Student: A phenylalanine stands out on one strand of this site, with a leucine right beside it. The target is a CarD-like/TRCF RNAP-interacting domain-containing protein from Bacillales, and the binder is a 71-residue minibinder.

Target sequence: MFLVGDKVFYPIHGAGVIEAMEEKEFLGEKHLYYVLNMSLKELNIMVPVEKMSALGIRKVVEADILENVLAAMLEGQRDTALNAAQRYKLHTEKMKSGDIYEQSEVIRDLVGMSKEKVLGTSDKVMLDNAQQLLISEIELVKDVDTQQATEMLKQAVCPAEMSEIVP

Starting binder: GIWKIRYVAKSGEEYDVTALQDAEGSFTPLGTKASNPSVEVDFDLLWNRRKRQLYVSTPDEPNNIQPAEKQ

This is the structural model for those sequences.
């Protein structure tokens, strides 16, 4: 399923590379771990092989999927009926899924809100977290540095100026 | 070296986690329920290379990250 060298996404910690697979023995039993090298936080994470799926760890998306997500970042309906507590719970659930489309929905909701009013603290933290996680995946999918990945996301959430002028 | 933490889940349940760091810097966790040490549980070990600090989380609560203490 996963191989050393694979680029993966850990829903809470972002994108990284499987650096090694290590076997440990204790209490008479053998245990197998992946060692993940995360791109954004200088973290090495050791995960039991059998827990990869339960944690929602997946391979990074293909480049064409990422391009579609970025191109369609602001498309779709925002959830406007939720209060702050309901919104935080919904966004937390979407972020835990590890689904790039659900992550993009969190960004869309919060970017849309930020254009209408100043975000509260929990919304600002959620938006920053969602953007950082997506930036980490862009870095590995597109093989670019953090600044380049950040610019790609910035273009997706703040598209080029429209040429239409209202008289 | 040896790292230890009394990990506290969001439910309030407590776990005793020991992580053994070998000469190559690799970690092996051993965690049990504090209420029943015969019950082993799995943990994620998160090593911050810059701070040289070990953190622990669980598969059930991956965002509940707590620092371990070096012995």
């Amino acid at each position: 399923m996963f191989l050393v060298g694979d680029k993966v996404f850990y829903p809470i910690h972002g994108a990284g590379v499987i650096e090694a697979m290590e076997e440990k023995e204790f209490l008479g039993e053998k245990h197998l771990y992946y060692v993940l090298n995360m791109s954004l936080k200088e973290l090495n994470i050791m995960v039991p092989v059998e827990k990869m799926s339960a944690l929602g760890i997946r391979k990074v998306v293909e480049a064409d999927i990422l391009e579609n997500v970025l191109a369609a970042m602001l498309e779709g309906q925002r959830d406007t009926a939720l209060n702050a507590a309901q919104r935080y719970k919904l966004h937390t659930e979407k972020m835990k899924s590890g689904d790039i489309y659900e992550q993009s929905e969190v960004i869309r909701d919060l970017v849309g809100m930020s254009k209408e009013k100043v975000l509260g603290t929990s919304d600002k933290v959620m938006l920053d977290n969602a953007q950082q996680l997506l930036i980490s995946e862009i870095e590995l999918v597109k093989d670019v540095d953090t600044q380049q990945a950040t610019e790609m996301l910035k273009q997706a959430v703040c598209p080029a100026e429209m040429s239409e002028i209202v008289p | 070296g040896i790292w230890k933490i009394r990990y506290v889940a969001k439910s309030g349940e407590e776990y005793d986690v020991t992580a053994l760091q070998d000469a190559e810097g690799s970690f092996t966790p051993l965690g049990t329920k504090a209420s029943n040490p015969s019950v082993e549980v799995d943990f994620d070990l998160l090593w911050n290379r810059r701070k040289r600090q070990l953190y622990v989380s669980t598969p059930d609560e991956p965002n509940n990250i707590q620092p371990a203490e070096k012995q």

Tutor: All the structures and changes in binding here are computed predictions, with nothing measured in a lab. The starting binder, our current lead, pairs its fourth strand with the target strand bearing Asn44 and Met46, while its third strand lies against target Lys24 and Phe26.

Student: What happens with Thr28Asp in the third strand and Pro62Tyr in a loop?

Tutor: The pair is predicted to be strongly deleterious. In the current lead, Thr28 rests against target Lys24 and Phe26, and Pro62 against target Ile12. The new design cannot be placed reliably on the target, so its contacts are unknown, and either change could be responsible.

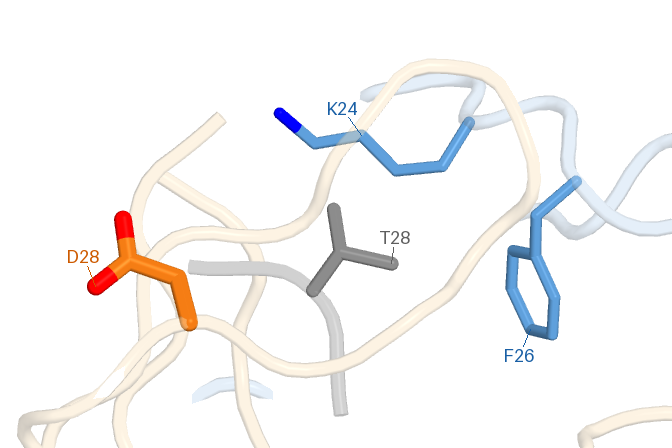
Thr28Asp overlaid on the earlier pose, with the old side chain gray, the new one orange, and target Lys24 and Phe26 blue. Dashes in these pictures mark polar contacts in a single prediction; some don't hold up in repeat predictions, and the text doesn't count them.

Student: And Pro62Leu by itself?

Tutor: It is predicted to be deleterious, again with no dependable bound arrangement. Proline restricts the backbone, so it may help shape the loop that meets target Ile12 in a way leucine cannot.

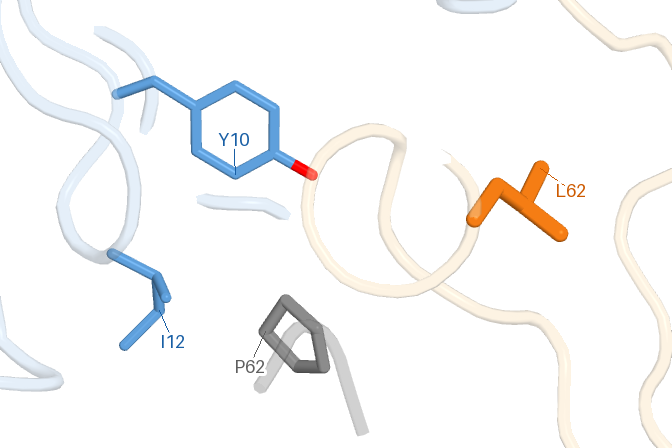
Pro62Leu overlaid on the earlier pose, near target Tyr10 and Ile12.

Student: What about Leu30Phe in the third strand?

Tutor: The prediction is neutral. Leucine only grazes target Phe26 and Leu27, whereas the larger ring settles against both. That added contact brings no evident advantage, and Leu30 stays.

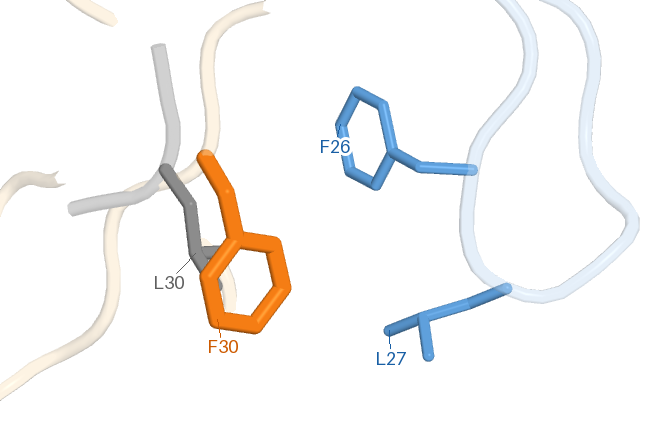
Leu30Phe beside target Phe26 and Leu27.

Student: How does Leu46Ile, in the fourth strand, fare?

Tutor: It is predicted to be beneficial, and this design becomes the current lead. Leucine touches target His13 and Ile45; isoleucine touches target Leu43 and Ile45, a more uniformly hydrophobic pair. Isoleucine also branches close to the backbone, which generally suits a strand and may contribute here.

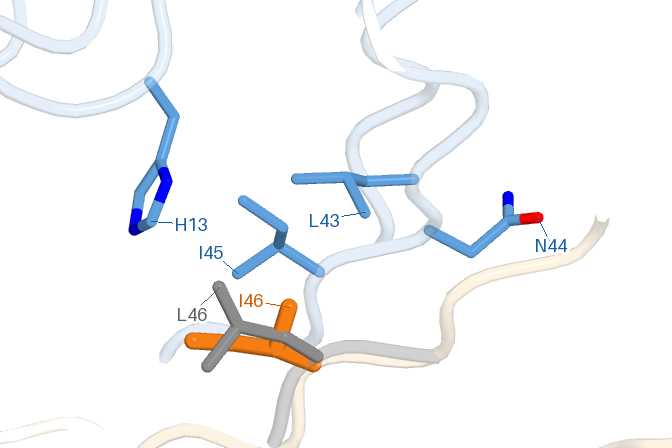
Leu46Ile with target His13, Leu43, Asn44 and Ile45.

Student: Suppose we add Phe27Val in the third strand and Asp44Asn in the fourth.

Tutor: Together they are predicted to be strongly deleterious. Binder Phe27 contacts target Met46 and makes a backbone hydrogen bond to target Lys24, while binder Asp44 hydrogen-bonds to target Tyr10. The new design's placement is too uncertain to say which interactions survive or which change matters.

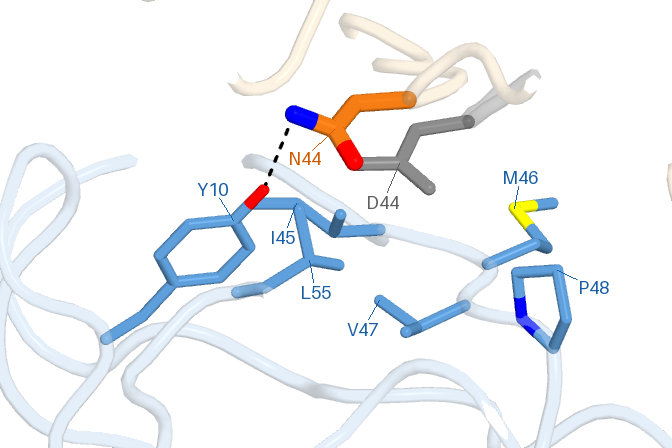
Asp44Asn with target Tyr10, Val47 and Leu55.

Student: What of two loop changes, Phe43Val and Arg49Tyr?

Tutor: That design is predicted to be neutral and is set aside. Binder position 43 skims the target either way. Tyrosine gives up arginine's hydrogen bonds to target Asn37, Asn44 and the Leu43 backbone, but keeps the backbone bond with target Glu42 and lies along target residues 42 to 44. The bond from binder Asp44 to target Tyr10 also goes. New packing may offset these losses.

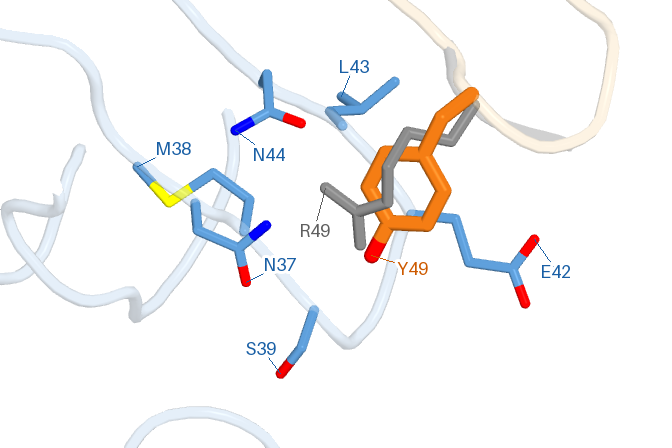
Arg49Tyr with target Asn37, Glu42, Leu43 and Asn44.

Student: What does Asp44Met do in the fourth strand?

Tutor: It is predicted to be strongly beneficial, and joins Ile46 in the current lead. Aspartate's hydrogen bond to target Tyr10 gives way to methionine's contacts with target Val47 and Leu55. A flexible, nonpolar side chain probably suits this hydrophobic patch better than a charge that must shed water. Elsewhere, binder Pro29 gains contact with target Phe26, and binder Asp42 stops resting on target Lys51.

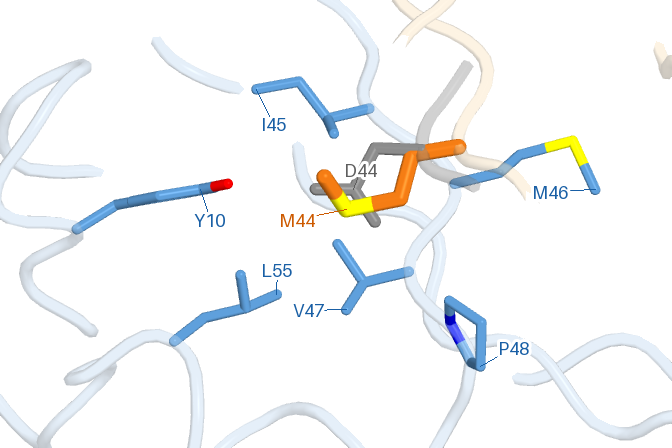
Asp44Met with target Tyr10, Val47 and Leu55.

Student: Along the same strand, how about Leu45Phe with Ile46Val?

Tutor: The predicted effect is neutral, so neither is kept. Binder position 45 retains its backbone bond and packing with target Met46, and valine still reaches target Leu43 and Ile45. Some contacts shift elsewhere, but both replacements seem able to do the same hydrophobic jobs.

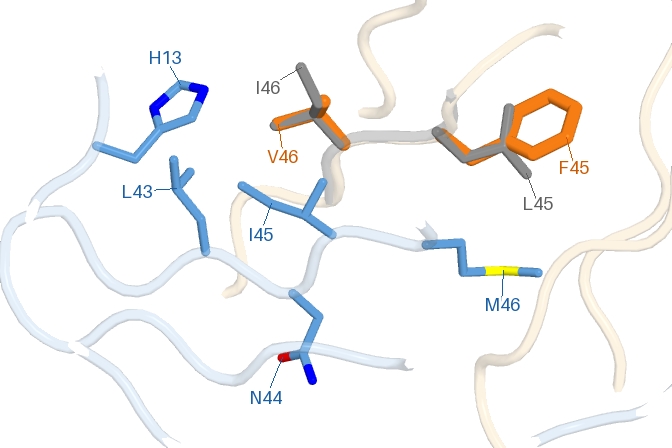
Leu45Phe and Ile46Val with target Leu43, Ile45 and Met46.

Student: And Pro29Leu in the third strand?

Tutor: That is predicted to be strongly deleterious. Proline nestles among target Lys24, Phe26 and Tyr33, whereas leucine merely brushes that phenylalanine. Binder Pro62 also loses target Ile12. The compact ring appears to supply a fit that hydrophobicity alone cannot.

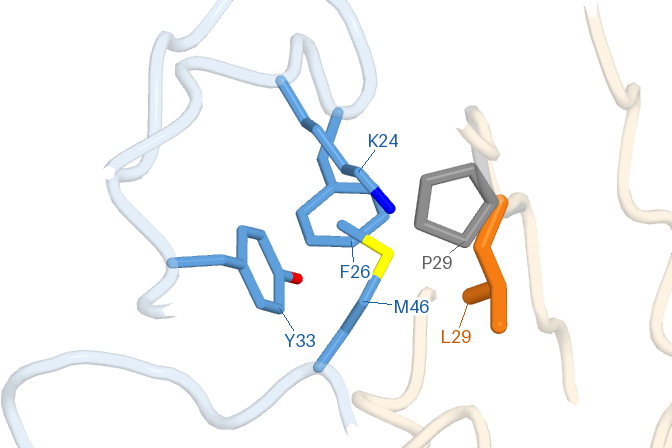
Pro29Leu with target Lys24, Phe26, Tyr33 and Met46.

Student: What if we introduce two lysines, Thr28Lys and Arg49Lys?

Tutor: The combination is predicted to be deleterious. Binder Lys49 preserves most of arginine's hydrogen bonds, missing the one to the target Leu43 backbone. Binder position 28 leaves target Lys24 and hardly reaches target Glu25, and binder Ser26 loses its bond to that same lysine. Repulsion between positive charges is plausible, though the two changes cannot be separated.

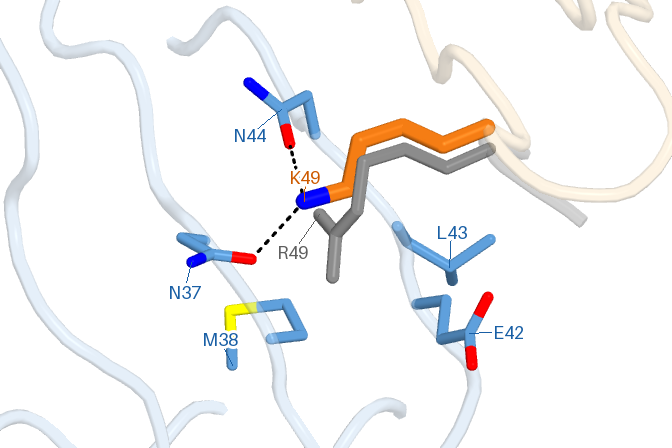
Arg49Lys with target Asn37, Glu42, Leu43 and Asn44.

Student: How do Arg49Asn and Pro62Phe fare in the loops?

Tutor: They are predicted to be strongly deleterious. Asparagine retains only the backbone bond with target Glu42. Phenylalanine adds target Tyr10 to proline's contacts with target Ile12 and Leu55, but binder Met44 loses target Val47. The shorter reach at 49, the bulk at 62, or both may be the cost.

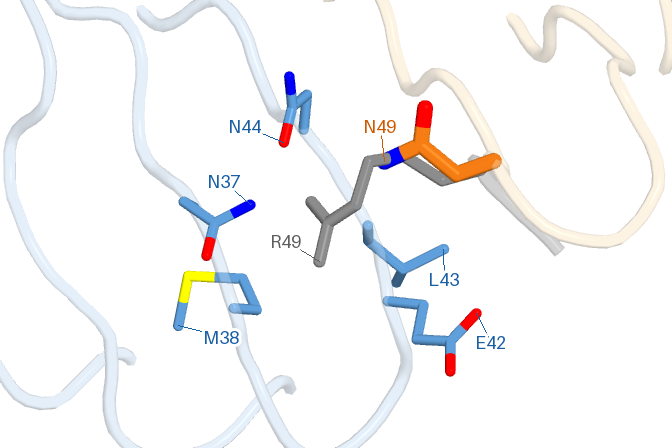
Arg49Asn with target Asn37, Glu42, Leu43 and Asn44.

Student: Back in the third strand, what about Phe27Glu with Thr28Gln?

Tutor: A deleterious effect is predicted. Both original residues engage target Lys24, but glutamate finds no lasting partner and glutamine only grazes target Asn44. Binder Ser26 also loses its bonds to target Glu22 and Lys24. This stretch seems to come loose, and new contacts elsewhere with target Pro48 do not compensate.

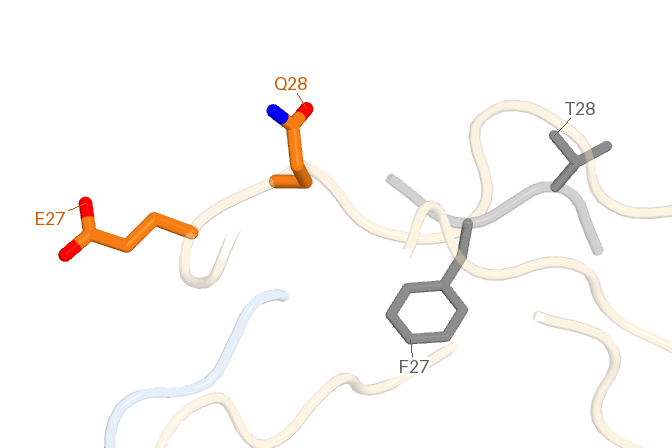
Phe27Glu and Thr28Gln, with the old binder overlaid on the new pose and no target residue near enough to draw.

Student: What does the loop change Arg50His do?

Tutor: It is predicted to be neutral. Arginine forms a salt bridge with target Glu42, which histidine scarcely touches. The bridge therefore seems to contribute little, as is common when water competes for charged groups. Arg50 stays.

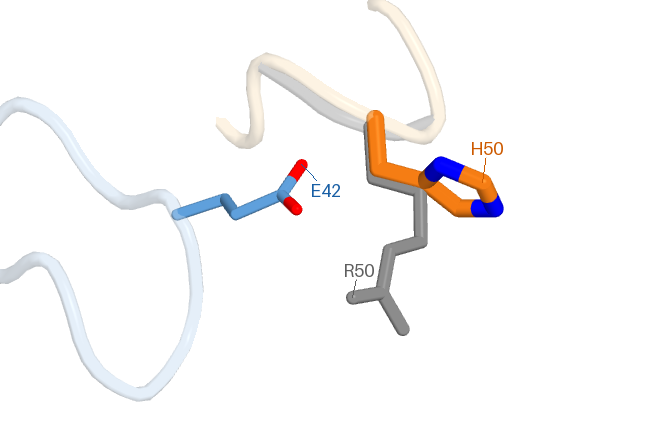
Arg50His beside target Glu42.

Student: And Ser26Ala combined with Pro29Leu?

Tutor: This design is predicted to be strongly deleterious. Alanine lacks the hydroxyl that bonds to target Glu22 and Lys24, and leucine holds none of proline's contacts. Pro29Leu already carries a large predicted penalty alone, so we cannot tell what losing the serine adds.

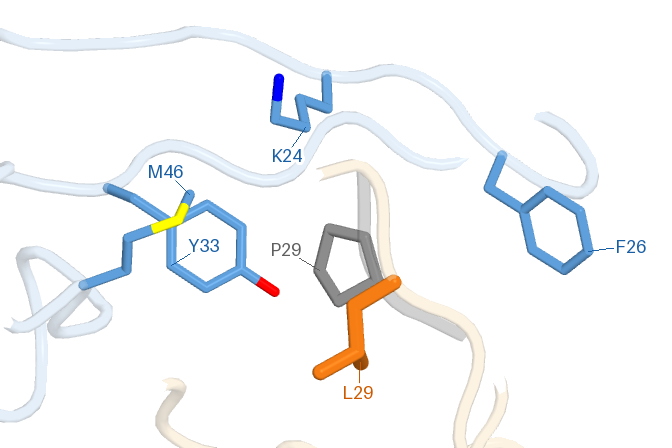
Pro29Leu near target Lys24, Phe26, Tyr33 and Met46.

Student: What happens with Arg49Met alone?

Tutor: The change is predicted to be neutral, and Arg49 remains. Methionine keeps the backbone bond with target Glu42 and lies against that residue and target Leu43, while arginine's other hydrogen bonds disappear. As with tyrosine, packing by a sizeable side chain seems an adequate substitute.

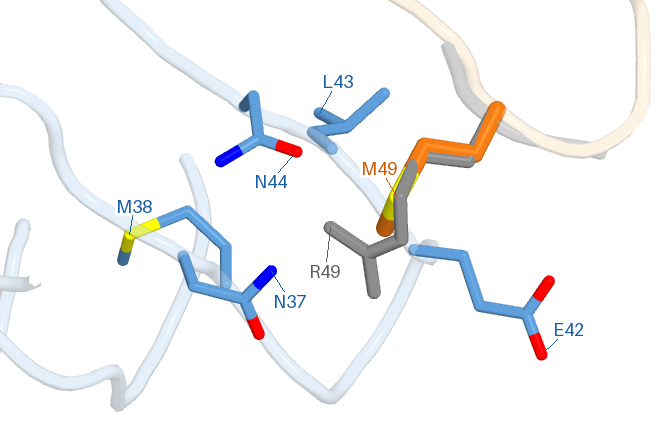
Arg49Met with target Asn37, Glu42, Leu43 and Asn44.

Student: How about Glu40Leu and Phe43Val, in the loop before the fourth strand?

Tutor: The pair is predicted to be beneficial, and both enter the current lead. Glutamate touches target Phe26 and hydrogen-bonds to target His31; leucine covers target Phe26 and Leu27, although binder Pro29 loses contact with that phenylalanine. Binder position 43 stays at the fringe. Matching a nonpolar patch with leucine is a reasonable explanation, but neither change appears alone.

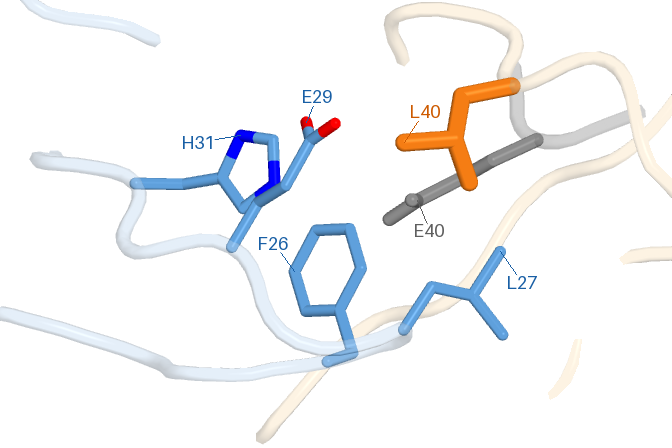
Glu40Leu with target Phe26, Leu27, Glu29 and His31.

Student: What comes of Leu45Trp with Arg49Asn?

Tutor: The prediction is strongly deleterious. Tryptophan keeps leucine's interactions with target Met46 and also reaches target Val35 and Asn44, while asparagine holds only target Glu42. Binder Ser26 and Phe27 lose their bonds to target Lys24, though binder Thr28 gains one, and binder Pro29 leaves target Tyr33. The large ring may displace the third strand, but the shortened loop residue could matter too.

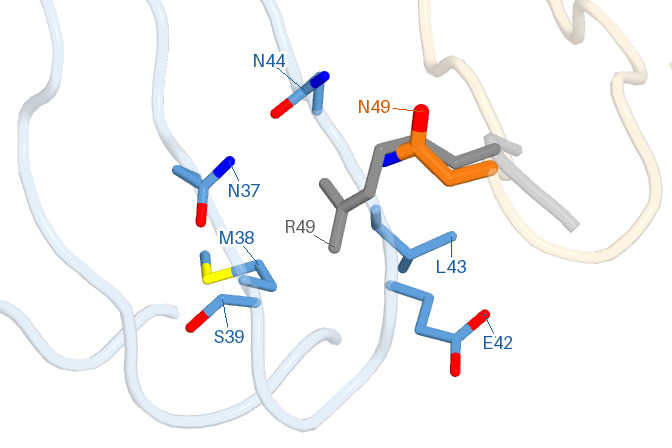
Arg49Asn near target Asn37, Glu42, Leu43 and Asn44.

Student: And the loop changes Leu40Phe and Arg50Lys?

Tutor: They are predicted to be neutral and are not carried forward. Phenylalanine covers target Phe26 and Leu27 just as leucine does, and lysine, like arginine in the current lead, only skims target Glu42. Each position keeps its chemical character.

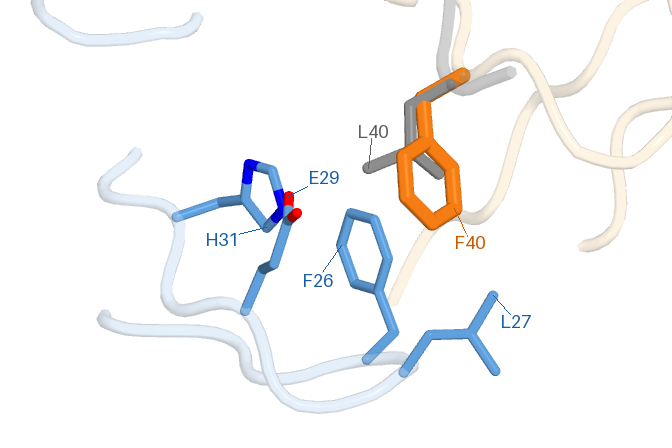
Leu40Phe with target Phe26, Leu27, Glu29 and His31.

Student: Which design ranks highest overall?

Tutor: The one carrying Glu40Leu, Phe43Val, Asp44Met and Leu46Ile. Together these changes are predicted to be strongly beneficial relative to the start, and the interface is modelled with confidence.

Its sequence: GIWKIRYVAKSGEEYDVTALQDAEGSFTPLGTKASNPSVLVDVMLIWNRRKRQLYVSTPDEPNNIQPAEKQ

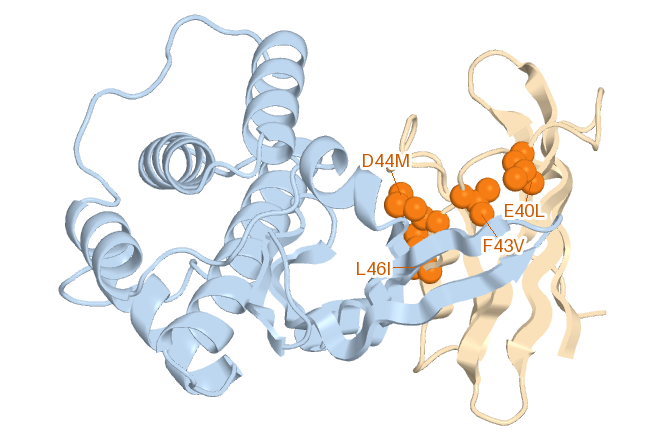
The whole complex, with the target pale blue, the binder pale orange, and side chains that differ from the start as orange spheres.

Student: So what does this target want from a binder?

Tutor: The predictions favor backbone pairing from binder positions 45, 47 and 49 to target Met46, Asn44 and Glu42, flanked by hydrophobic side chains. The clearest preference is methionine at binder 44, against target Val47 and Leu55. Isoleucine at binder 46 suits target Leu43 and Ile45, and valine appears tolerated. Leucine or phenylalanine at binder 40 fits target Phe26 and Leu27, though that evidence comes from paired changes.

They also favor keeping the binder's prolines at 29 and 62, and its Ser26, Phe27 and Thr28 around target Lys24. Binder position 49 accepts arginine, methionine or tyrosine. The clearest thing to avoid is leucine in place of either proline. Charges at binder 27 or 28, tryptophan at 45 and asparagine at 49 also warrant caution, since each appears only in combinations predicted to weaken binding.